A leucine sits at the very end of our target, a DUF493 domain-containing protein from the Bacteroidota/Chlorobiota group, and two loops of a nanobody meet over it. Every structure and outcome here is predicted by a model, not measured in an experiment.

Here is the target: MNNIKSFKNTLDQEYNFPCEYSFKFIVKNDFKEDVISLLPKAKKNIKISKKGKYVSITLSSIMKNADEIVYIYDEAAKINSIISL

And here is the starting nanobody: EVQLLESGGGEVQPGGSLRLSCAASGFIFVRNGMSWYRQAPGKQREWVSTINPILRTYYAESVKGRFTISRDNAKNTLYLQMSSLRAEDTAVYYCAKILDDDEEEDEDVSGFFYWGQGTLVTVKP

The predicted pose of the binder on its target:
């Protein structure tokens, strides 16, 4: 079974699109801007660890469908040190 | 109130297997990524594995091919299947959920998470 199809079906069951979706990421601070560039116009919440080594980034935006969400996760996976939550 | 309760730890011989469980409550489980961390005696807590809401999985290099993270959204339960265990896997294993936006920060990633109490895994030498 294609895992992307299964994930899309799950998203369609959990969400009534278009709707707001919040992506949460942790990344080394050096790659903060790469993460922000995934959705430049999204609402952003950025938390920096005490010594500044890591950042937690929440990007919130209206998503039209499950394909857009999967696309963002796929692009995020290319960013060094990223953990998608 | 976020609650995370780990179980399934114990003693095993090298090469053995264990399955850890984490019962979660107090938040919408299916919409949140979940992680496992571990802390060996005298060491900093280290990331082991993460599973996100679209079921993508991520692993530390030290556990790739040996550990499998999974979740059961109907039971609000996170799992870690550990195989081919080695002495260096001995640690307290913690279930972790990322903090909401208004929570406190820390130098390492441990300050970004709610934590369970942990479950001890001992791999005999």
């Amino acid at each position: 079974m294609n895992n992307i199809k299964s994930f899309k079906n799950t998203l369609d069951q959990e969400y009534n699109f278009p709707c707001e979706y919040s992506f949460k990421f942790i990344v080394k601070n050096d790659f903060k801007e790469d993460v922000i560039s995934l959705l430049p116009k999204a609402k952003k919440n950025i938390k920096i660890s005490k010594k500044g080594k890591y950042v937690s980034i929440t990007l919130s935006s209206i998503m039209k469908n499950a394909d857009e969400i999967v696309y963002i996760y796929d692009e995020a996976a290319k960013i060094n040190s990223i953990i998608s939550l | 109130e976020v609650q995370l309760l780990e179980s399934g730890g114990g003693e095993v011989q090298p090469g053995g297997s264990l399955r850890l469980s984490c019962a979660a409550s107090g938040f919408i489980f299916v919409r949140n990524g979940m992680s496992w961390y571990r802390q060996a005696p005298g060491k900093q807590r280290e990331w082991v594995s993460t599973i996100n809401p679209i079921l993508r999985t991520y692993y530390a290099e030290s556990v790739k091919g040996r550990f499998t993270i999974s979740r059961d959204n109907a039971k609000n339960t996170l799992y870690l299947q550990m195989s081919s265990l080695r002495a260096e896997d001995t640690a307290v294993y913690y279930c972790a959920k990322i903090l909401d936006d208004d929570e406190e920060e820390d130098e390492d990633v441990s300050g970004f998470f709610y934590w369970g109490q942990g479950t001890l895994v001992t791999v005999k030498p």

Numbering runs sequentially along each chain, not by an antibody scheme. That leucine is target L85. On one side, the binder's CDR2 rests against the target's helices at F7 and Y73. On the other, CDR3 lies across its strands at K24, I26 and K47. Each step edits the working design, our best binder so far.

We begin with G33A, E107D and F112I. Binder G33, in CDR1, grazes target L85. In CDR3, E107 brushes target S49 and K50, while F112 nestles among target I26, K47 to S49, and Y54 to S56. Predicted binding is weaker, and we drop the edits. The variant cannot be placed reliably on the target, so losing the ring is only a suspected cause.

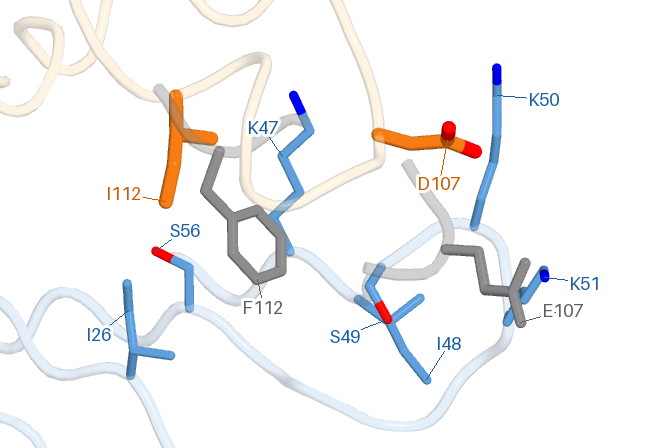
F112I and E107D, with old side chains gray and new ones orange, beside target I26, K47 to K51, and S56 in blue. The close-ups each come from a single predicted structure, whose polar contacts are dashed; the description keeps to bonds found in a majority of the models.

Next, F113Y adds a hydroxyl to a CDR3 ring that rests on target I26 and L85. Predicted binding is essentially unchanged, so phenylalanine stays. The tyrosine keeps the I26 contact, and its hydroxyl appears to find no partner in this pose.

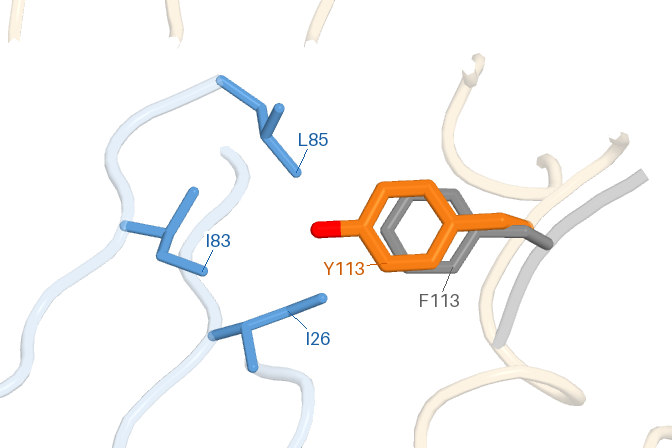
F113Y with target I26, I83 and L85.

L99Y enlarges a CDR3 residue that only skims target K24 and K47. The two designs perform alike in silico, and we keep leucine. The tyrosine hydrogen-bonds to target K24 through its backbone, which needs no aromatic ring.

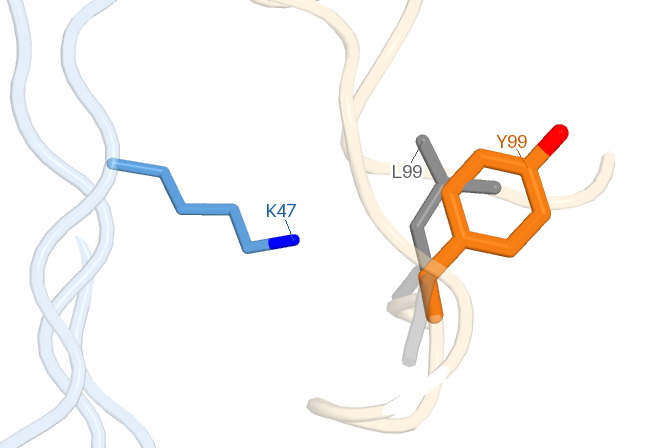
L99Y beside target K47.

Now take D101P. This CDR3 aspartate leans on target N45, hydrogen-bonds to T58, and bonds through its backbone to K47. The variant draws level in silico and is set aside. Proline retains the backbone bond and lies against target N45 and T58, suggesting that the acid is dispensable.

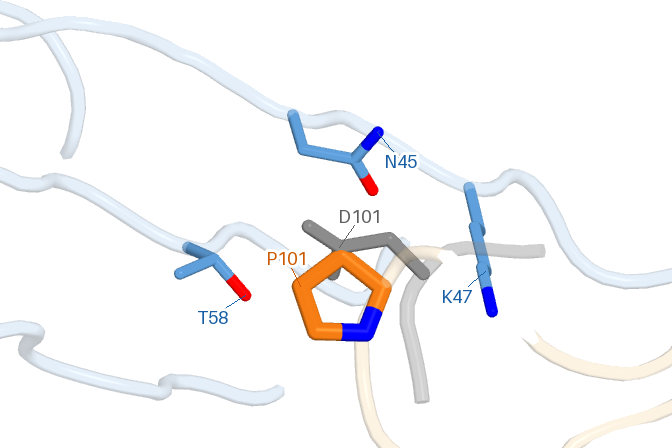
D101P with target N45, K47 and T58.

E105D shortens a CDR3 side chain in light contact with target K47, I48 and K50. Predicted binding holds steady, and glutamate remains. The aspartate just reaches target K47, so there was probably little to gain or lose.

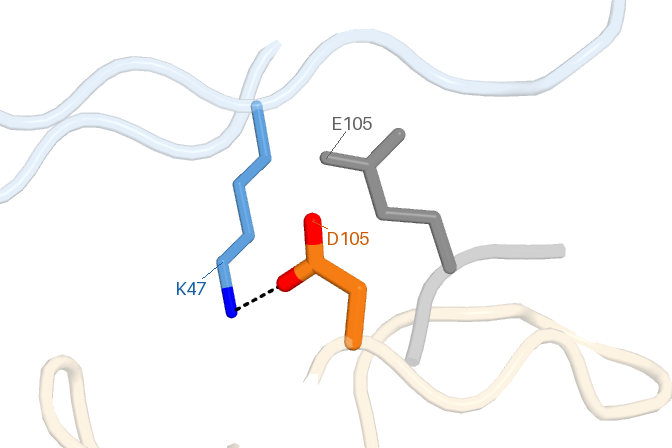
E105D near target K47, with the old binder overlaid on the new pose.

Next door, D106L puts a hydrophobic side chain in place of an acid that grazes target K50. This makes no real difference in silico, and the edit is left behind. Leucine finds no lasting contact, which may explain why it adds nothing.

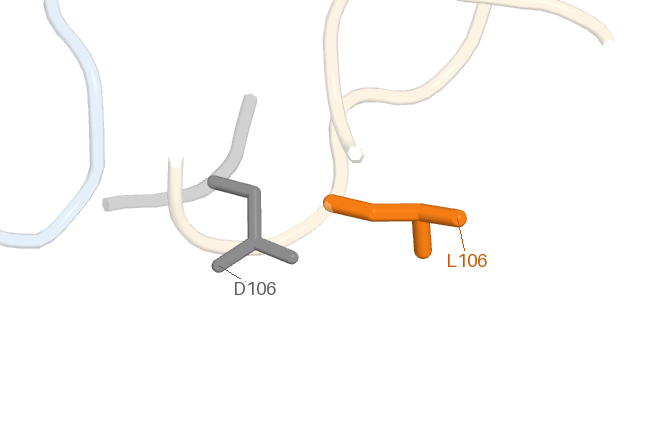
D106L, with the old binder overlaid on the new pose and no target residue near enough to draw.

The following step combines S35Y, I54Y and L55V. In CDR1, S35 brushes target L85. In CDR2, I54 fits against target F7, L11 and Y73, and L55 also meets F7. The variant underperforms in silico and is discarded. No dependable pose emerges. The bulky tyrosines may crowd the interface, but we cannot separate the edits.

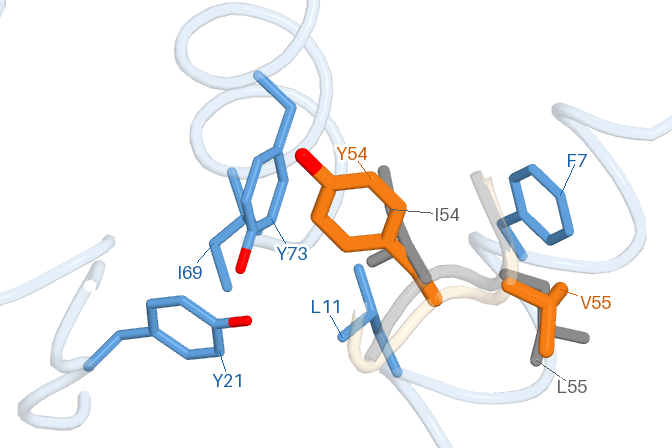
I54Y and L55V, overlaid on the earlier design's pose, with target F7, L11, Y21, I69 and Y73.

With Y58K, we replace a CDR2 ring lying against target S84. Predicted binding is stronger, and this becomes the working design. The lysine hydrogen-bonds to the backbone of target I82, while binder R31 and P53 pick up target E14 and Y73, respectively. A flexible side chain tipped with an amine plausibly reaches this loop's carbonyls better than a rigid ring can.

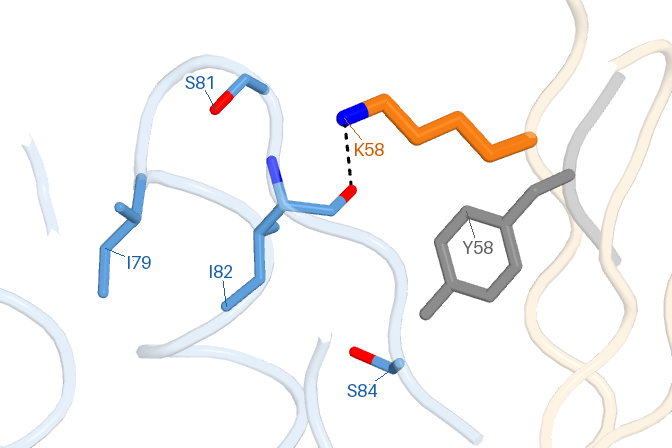
Y58K with target I79, S81, I82 and S84.

Over in CDR1, V30I enlarges a valine that lightly meets target T10 and E14. It underperforms the working design in silico, so valine stays. Isoleucine settles against target F7 and T10, but binder R31 loses target E14, and CDR2 rearranges its contacts. Those changes may outweigh the local gain.

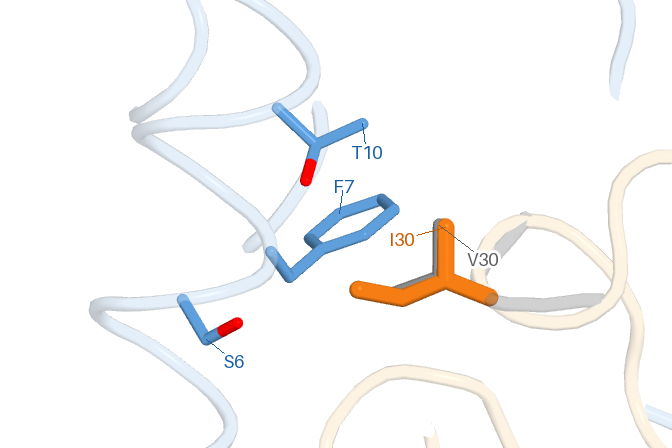
V30I with target S6, F7 and T10, the old binder overlaid on the new pose.

S35M, D100P and D101S come together. Binder S35 skims target I83 and L85, and both CDR3 aspartates now only graze target K47. Predicted binding weakens, and none is kept. Methionine rests on target L85, proline makes a backbone bond to K47, and the new serine stays peripheral. Meanwhile, binder N52 and P53 lose target S84 and Y73, a possible cost we cannot assign to one edit.

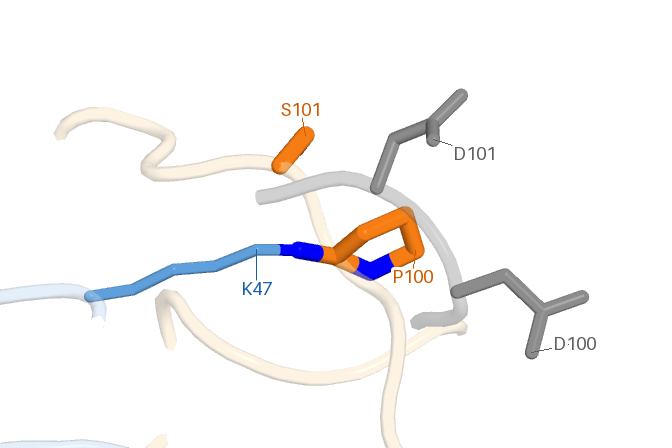
D100P and D101S beside target K47.

Then come L55G, I98M and D106V. Binder L55 now just brushes target N3, I98 sits on target K24, I26 and L85, and D106 grazes target K50. This combination outperforms the working design in silico and replaces it. Glycine makes no stable contact, and methionine keeps the same partners. Valine lies against target S49 and forms backbone-to-backbone hydrogen bonds with I48 and K50. Valine favors extended backbones, which could explain why it pairs where leucine did not, although the credit belongs to the whole set.

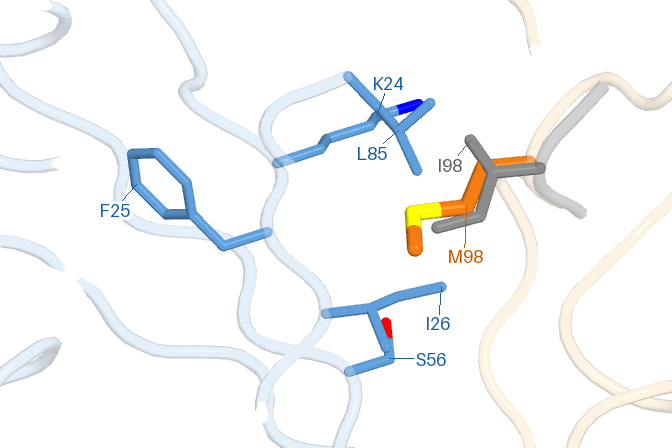
I98M with target K24, F25, I26, S56 and L85.

Consider N52G, G55V and E107G. In CDR2, N52 rests on target S84 and G55 has no steady partner. Binder E107 now holds target K50 by a backbone hydrogen bond and a salt bridge. Predicted binding is far weaker, and we discard the set. Valine reaches target N3, but the new glycines make only glancing contact. The bonds from position 107 vanish, as does binder K58's bond to target I82. Removing side chains may loosen both loops at once.

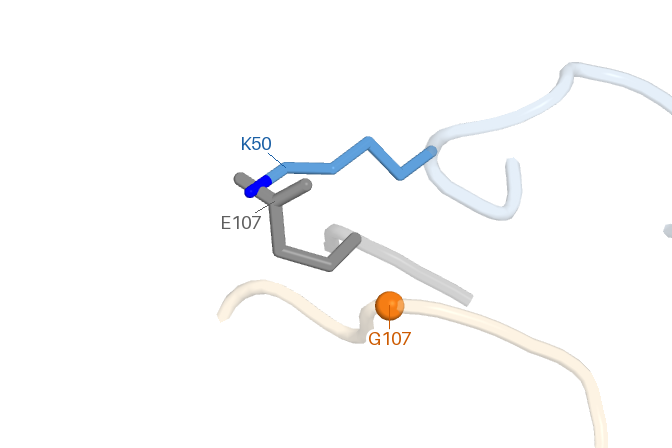
E107G beside target K50.

E107D, by itself, shortens that same partner of target K50. The result is a tie in silico, so glutamate stays. The pose shifts, yet aspartate preserves both the backbone bond and the salt bridge, suggesting that either acid serves.

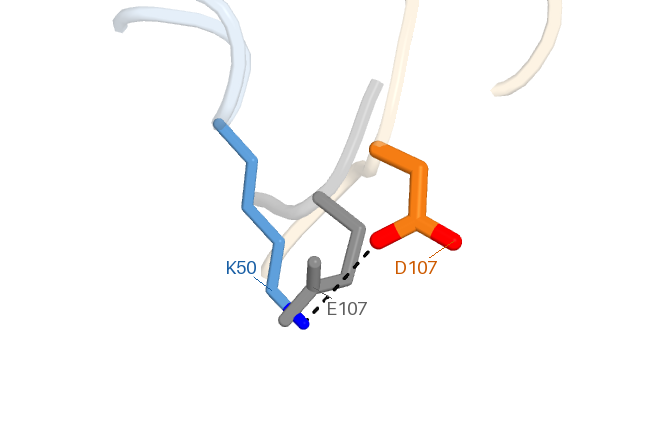
E107D beside target K50.

We also revisit F112I alone. The binder's ring currently contacts target I26, K47, I48 and Y54 to S56. The edit underperforms in silico and is dropped. Isoleucine retains only target I26, probably because a compact, branched side chain cannot span the strands as a flat ring does.

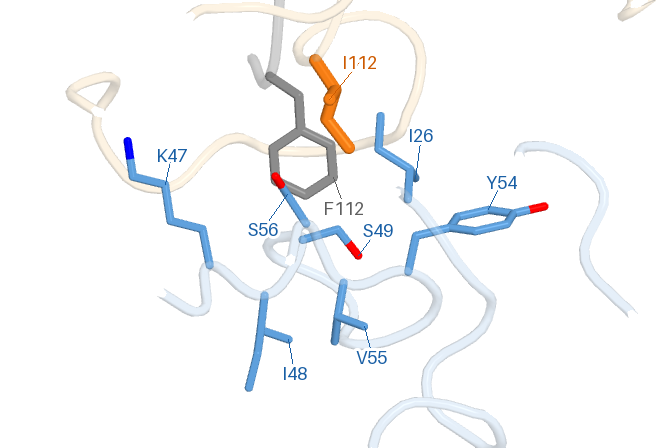
F112I with target I26, K47 to S49, and Y54 to S56.

F113Y returns on the current working design, where the phenylalanine still lies on target I26 and L85. This time predicted binding is stronger, and we carry the edit forward. The pose shifts, and tyrosine both touches and hydrogen-bonds to target S84, which also gains a bond from binder S35. The intervening edits seem to have made a partner accessible to the hydroxyl.

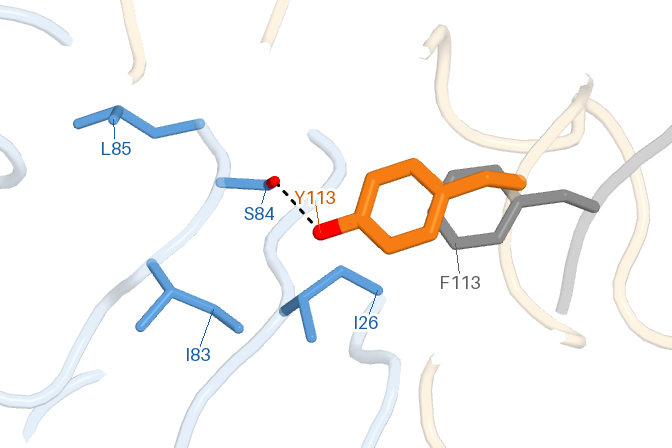
F113Y with target I26, I83, S84 and L85.

Y113W exchanges that tyrosine, bonded to target S84, for a larger ring. Weaker predicted binding follows, so tyrosine remains. Tryptophan leans on target I26 and I83 instead. The S84 bonds from binder positions 113 and 35 disappear, along with binder W47's bond to the target I83 backbone. Extra bulk apparently cannot replace this polar network.

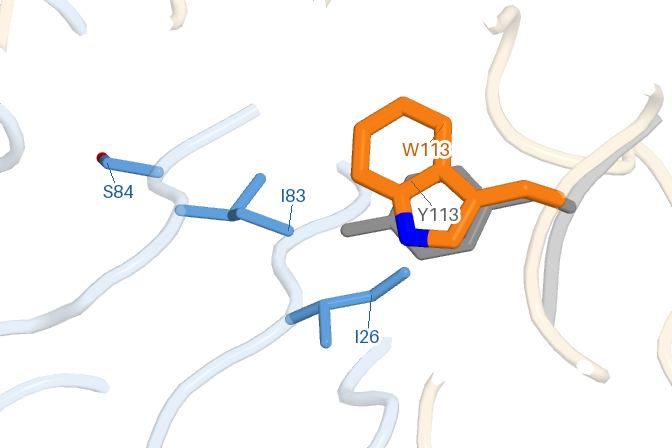
Y113W with target I26, I83 and S84.

The best design overall carries L55G, Y58K, I98M, D106V and F113Y, and its predicted binding is far stronger than that of the start.

Here is its sequence: EVQLLESGGGEVQPGGSLRLSCAASGFIFVRNGMSWYRQAPGKQREWVSTINPIGRTKYAESVKGRFTISRDNAKNTLYLQMSSLRAEDTAVYYCAKMLDDDEEEVEDVSGFYYWGQGTLVTVKP

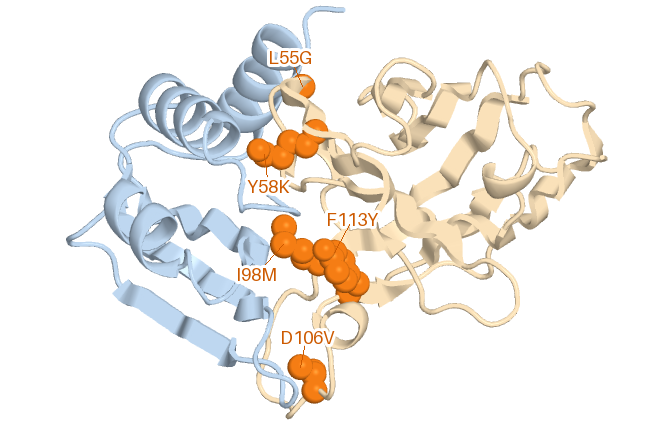
The whole final complex, with the target pale blue, the binder pale orange, and side chains that differ from the start as orange spheres.

So what does this target want? Across its strands, the predictions favor phenylalanine at binder position 112, with a hydrophobic side chain at 98 covering target I26 and L85. Along the target loop around K50, they favor backbone pairing with CDR3, seen with valine at binder 106 and an acid at 107. The methionine at 98, valine at 106 and glycine at 55 are supported only as a group.

Near the target's C-terminus, they favor hydrogen-bond donors: lysine at binder 58 for the loop backbone and, once the other edits are present, tyrosine at 113 joining serine at 35 on target S84. Against the helices, the favored design keeps binder V30, P53 and I54 on target F7, and binder R56 paired with target D74.

The predictions argue against isoleucine at binder 30 or 112 and tryptophan at 113. More tentatively, since these edits came in groups, they disfavor bulky residues at 35 and 54, and glycines at 52 and 107.